Interviewer: The target is a class I SAM-dependent methyltransferase from Aphanizomenonaceae, possibly just one domain: MTNSLTYREYFDIVVVFGVLHHLDDIEAEKLFKLAHTALKPGGRLVAVENCYTDNQSPIARWIISKDRGQNVRDEKGYLNLGYNLFPPPHTSCNIRHDLLRIPYTHIIIESIKPD

The starting binder is an antibody Fv: VH: QVQLQQSGPGLVKPSGTLSLTCAVSGASVSDQAYWSWVRQSPGRGLEWIGGITAFEITTYSPSLKSRVTMSVDQPKNQFSLHLTSVTAADTAVYYCARWQYNDQYWGQGTLVTVSS VL: DIQLTQSPSSLSVSVGDRVTITCRASQAIGKNLAWYQQKPGKAPKLLLYAASSLQSGVPSRFSGSGSGTDFTLTISSLQPEDFATYYCQHYFRGVFFGGGTKVEIK

Where does it sit?

Designer: Across a helical stretch around N84, the proline loop P87, P88 and P89, and neighbouring strands. Numbering is sequential along each chain; binder residues are marked VH or VL, and unmarked ones are the target's. All structures are computed, and every effect comes from comparing predicted interfaces rather than from measurement.

Interviewer: The first step swaps VH N102->P, which grazes K76, and VL G30->Y, which has no steady contact. Tell me plainly whether that helps or harms binding.

Designer: It helps, the predictions say, and both swaps stay. VL Y30 reaches N94, while VH D103 loses its salt bridge to K76. The added surface may contribute, as may proline stiffening CDR-H3.

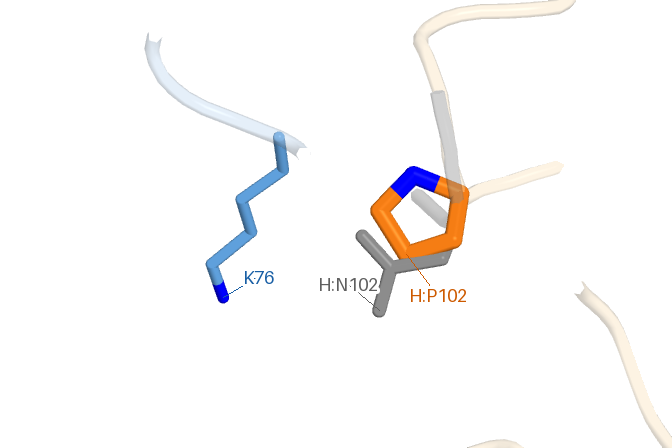
VH N102->P beside K76, with old side chains gray, new ones orange and target residues blue. Dashes in these pictures mark polar contacts in a single prediction; a bond that most other predictions lack is treated as absent in the text.

Interviewer: VH Y34 lies against the three prolines, and VH T53 touches P87 and hydrogen-bonds to N84's backbone. Would you expect VH Y34->D with VH T53->A to help engagement?

Designer: No, it should hinder it badly. No reliable pose emerges. Losing both a ring against the prolines and a backbone bond could explain that.

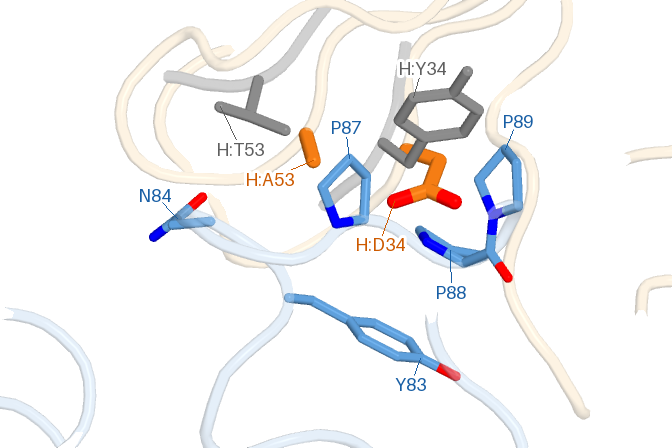
VH Y34->D and VH T53->A laid onto the earlier pose, near N84 and P87 to P89.

Interviewer: Take VH Y34->F with VL G94->A, where the glycine's backbone bonds to P89's. Does that affect binding?

Designer: It doesn't appear to in the predictions, so neither is kept. Phenylalanine covers the same prolines, suggesting the hydroxyl is dispensable. The backbone bond to P89 shifts to VL R93.

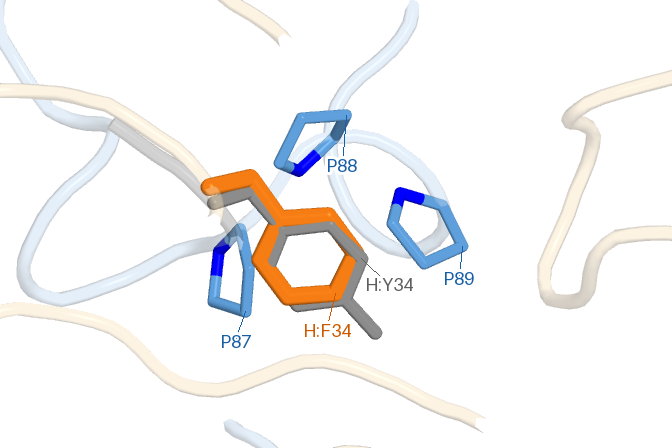
VH Y34->F beside P87, P88 and P89.

Interviewer: VH Y101 hydrogen-bonds to E75 and N80 and rests against K76, L79 and Y83. What's VH Y101->W likely to do, together with VH T53->N beside N84?

Designer: Likely diminish binding sharply. The predicted pose becomes uncertain. Either larger side chain might crowd the helical stretch, but I can't separate them.

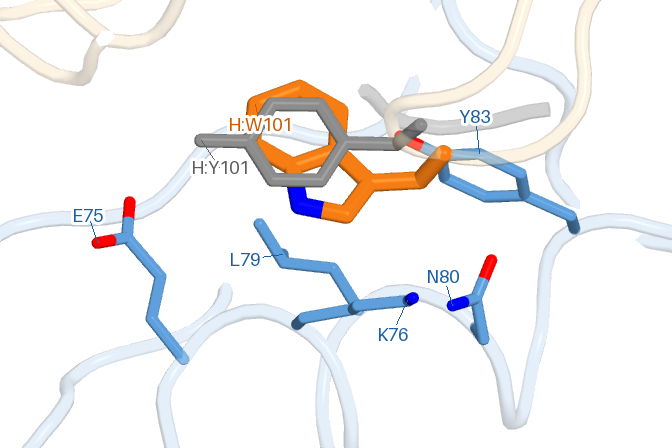
VH Y101->W near E75, K76, L79, N80 and Y83.

Interviewer: Next are VH F55->Y, in CDR-H2 against K33, N84 and L85, and VL V95->F, against P89. Help or harm?

Designer: Help, as modelled, making this the best design so far. VH Y55 keeps its neighbours and adds a hydrogen bond to E29, while VL F95 spreads onto P88. Both plausibly extend an existing fit.

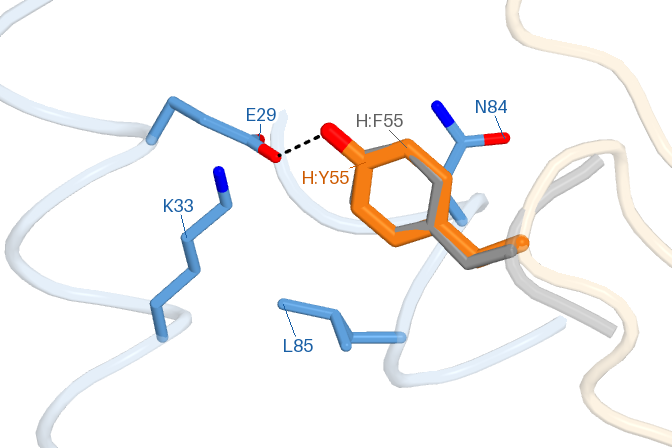
VH F55->Y among E29, K33, N84 and L85.

Interviewer: Would you expect help from VH Y101->K, at the E75 contact, with VL Y49->K, a framework position without steady contact?

Designer: No, predicted engagement falls steeply. VH K101 reaches T91's backbone rather than pairing with E75, and leaves K76 and N80. Those losses may matter, though the framework swap could also unsettle the antibody.

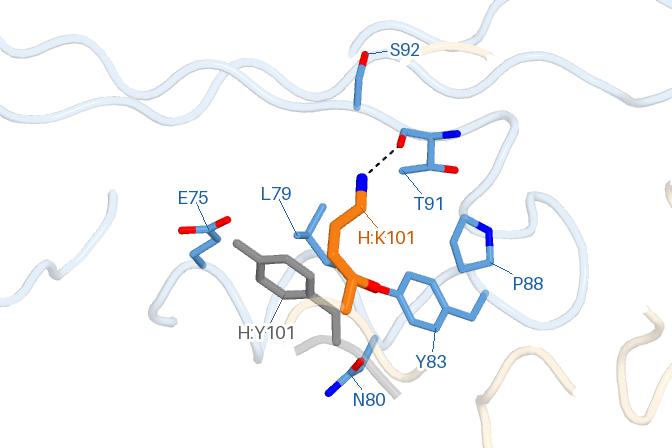
VH Y101->K with E75, L79, Y83 and T91.

Interviewer: VL Y30 touches N94, and VL Y91 brushes P88, T91 and S92. Tell me whether VL Y30->K with VL Y91->Q affects binding.

Designer: It seems to: predicted binding weakens. The lysine still touches N94 and the glutamine meets P88, but VH Q32 loses a bond to N80's backbone. Removing the rings may subtly shift the Fv.

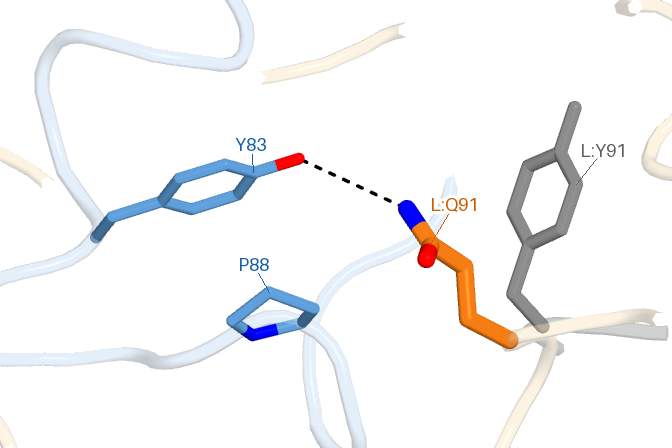
VL Y91->Q near Y83 and P88.

Interviewer: What's VH Q100->K, which skims N80 and Y83, likely to do with VH Y101->I, again at the E75 contact?

Designer: Likely nothing, so the best design so far stands. VH I101 retains only the backbone bond to N80, but VH K100 meets N80 and VH W99 settles against Y83 and P88. That may compensate, so the tyrosine looks replaceable in some settings.

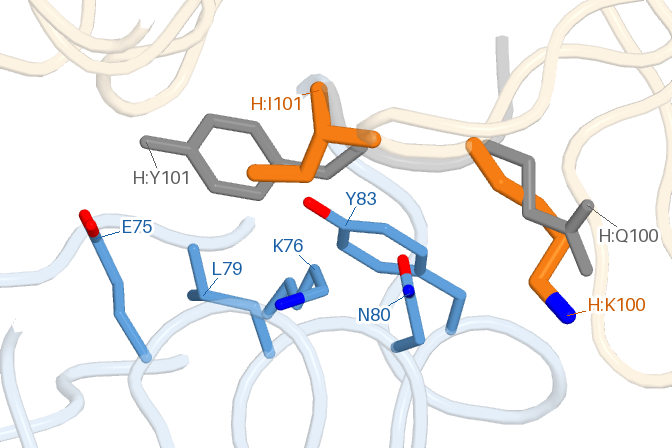
VH Q100->K and VH Y101->I near E75, K76, L79, N80 and Y83.

Interviewer: VH Q32 now bonds to the backbones of N80 and L81. Does VH Q32->N, with VH Y34->W over the prolines, help or harm?

Designer: Neither, really, by prediction, and both are set aside. Asparagine bonds to N80 and N84, and tryptophan covers the prolines, but VH Y55 loses its packing against E29. Gains and losses may cancel.

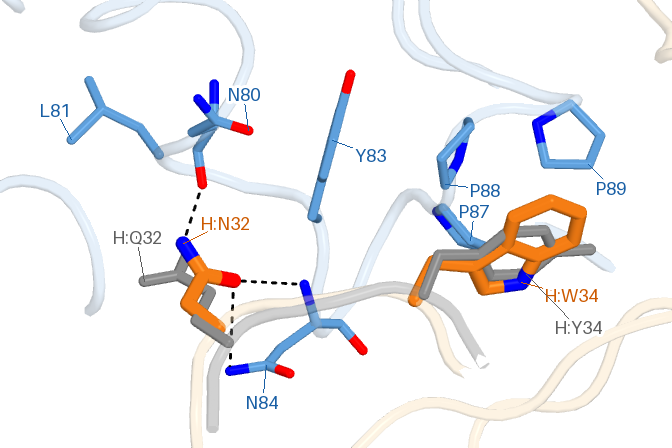
VH Q32->N and VH Y34->W near N80, L81, N84 and P87 to P89.

Interviewer: Now VH Q32->N comes with VL Y91->N, where the tyrosine only brushes the target, and VL F92->H, against S92. Would you expect that to help?

Designer: Yes, it should, and all three carry forward. VH N32 bonds to N80 and N84, VL N91 to the backbones of P88 and T91, and VL H92 to S92. Compact polar side chains seem to suit these exposed groups, though none earns the credit alone.

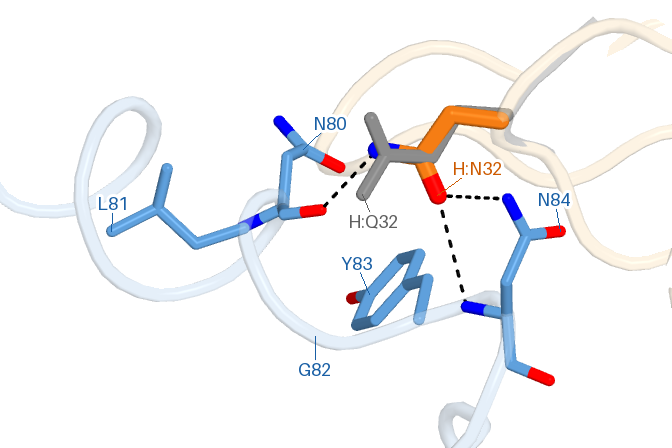
VH Q32->N near N80, L81 and N84.

Interviewer: Does binding change with VL Y30->L, against N94, and VL N91->D, at those new backbone bonds?

Designer: It seems to: predicted binding weakens greatly. Leucine still touches N94, but VL D91 loses its bonds, and the bonds from VL H92 to S92 and VL N32 to C93 go too. Aspartate cannot donate hydrogen bonds to backbone carbonyls, a plausible cause.

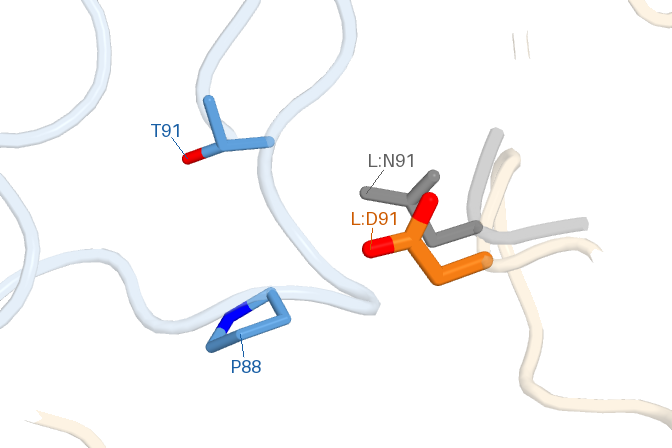
VL N91->D beside P88 and T91.

Interviewer: VH I57 touches L85, P87 and P114. VL R93 pairs with E110 but sits near the like-charged R44, and VL F95 touches P89. What are VH I57->L, VL R93->L and VL F95->L likely to do?

Designer: Likely nothing, and they aren't kept. VH L57 and VL L95 preserve their contacts. VL L93 nestles against T91, S92, E110 and I112, perhaps offsetting the lost salt bridge and the bonds VL N91 gives up.

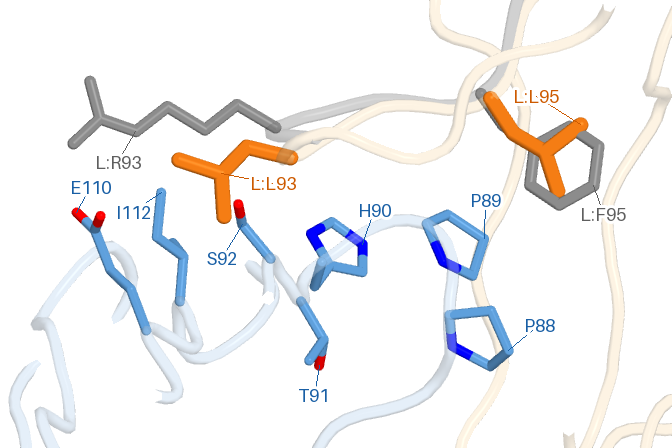
VL R93->L and VL F95->L near P89, T91, S92, E110 and I112.

Interviewer: Tell me plainly whether VL R93->N, at that salt bridge, helps or harms alongside VL G94->L, backbone-bonded to P89.

Designer: It harms predicted binding. VL L94 keeps its bond, but VL N93 offers neither a salt bridge nor leucine's packing, and VL N91's bonds vanish. Bulk in place of glycine might also distort CDR-L3.

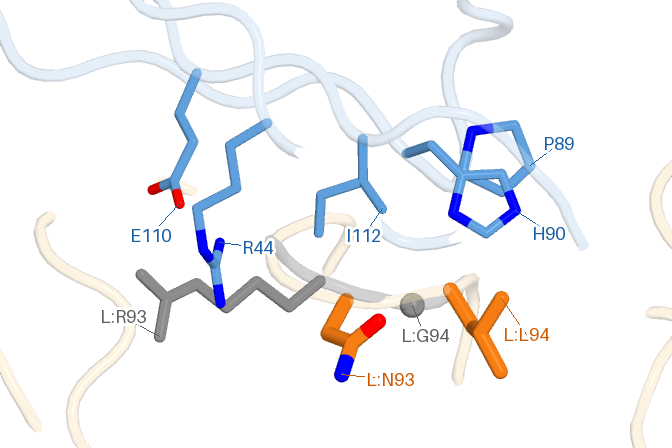
VL R93->N and VL G94->L near R44, P89, E110 and I112.

Interviewer: Would you expect help from VH Y55->N, at the E29 bond, with VL N91->Q, at the P88 and T91 backbones?

Designer: No, it should hinder engagement. VH N55 touches only N84, and VL Q91 merely grazes its neighbours. One is probably too short for its contacts, the other too long for its bonds.

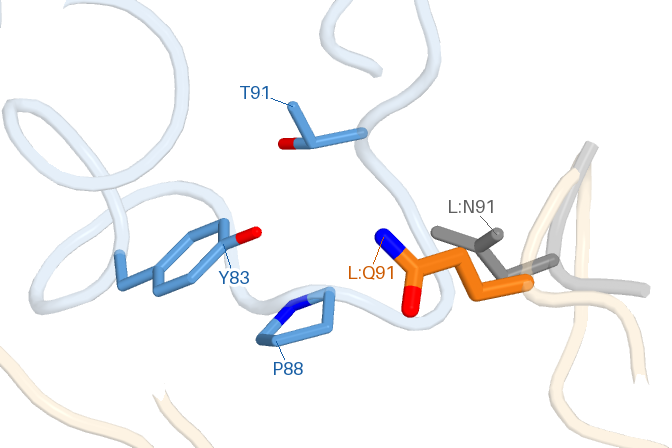
VL N91->Q near Y83, P88 and T91.

Interviewer: Does VH Y34->R, over the prolines, with VH Y55->V, against E29, K33, N84 and L85, affect binding?

Designer: It seems to: predicted binding weakens drastically, with no dependable pose. Charge may suit the prolines poorly, as with aspartate earlier, and valine probably cannot span the tyrosine's patch.

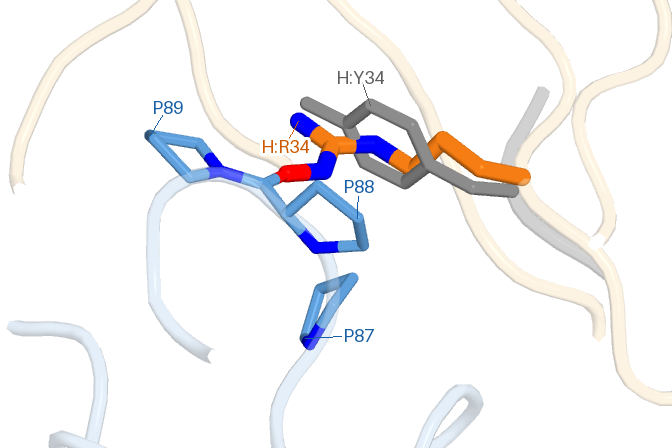
VH Y34->R beside P87, P88 and P89.

Interviewer: Which design comes out best overall?

Designer: The one from step ten, predicted to bind far better than the start, with a confident interface. It carries VH Q32->N, F55->Y and N102->P, and VL G30->Y, Y91->N, F92->H and V95->F: VH: QVQLQQSGPGLVKPSGTLSLTCAVSGASVSDNAYWSWVRQSPGRGLEWIGGITAYEITTYSPSLKSRVTMSVDQPKNQFSLHLTSVTAADTAVYYCARWQYPDQYWGQGTLVTVSS VL: DIQLTQSPSSLSVSVGDRVTITCRASQAIYKNLAWYQQKPGKAPKLLLYAASSLQSGVPSRFSGSGSGTDFTLTISSLQPEDFATYYCQHNHRGFFFGGGTKVEIK

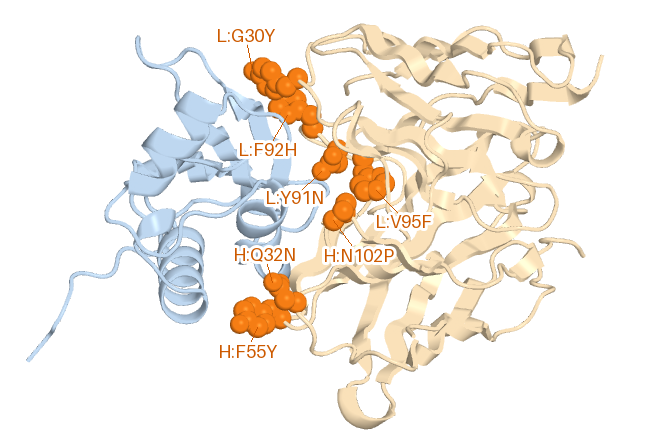
The final complex, target pale blue and binder pale orange, with side chains changed from the start as orange spheres.

Interviewer: So what does this target want from a binder?

Designer: The predictions favor nonpolar cover for the proline loop: an aromatic at VH 34, supported by VH W48, VH I57 and phenylalanine or leucine at VL 95. They favor tyrosines at VH 55 towards E29, VL 30 against N94 and, less strictly, VH 101 by E75. Compact polar residues supply hydrogen bonds: VH N32 and VH T53 around N84, VL N91 to the P88 and T91 backbones, and VL H92 to S92. Arginine or leucine fits VL 93.

Because swaps come in groups, the cautions are inferences. The predictions argue against charge at VH 34, replacing VH T53, shrinking VH 55, lysine or tryptophan at VH 101, aspartate or glutamine at VL 91, and asparagine at VL 93 paired with bulk at VL 94.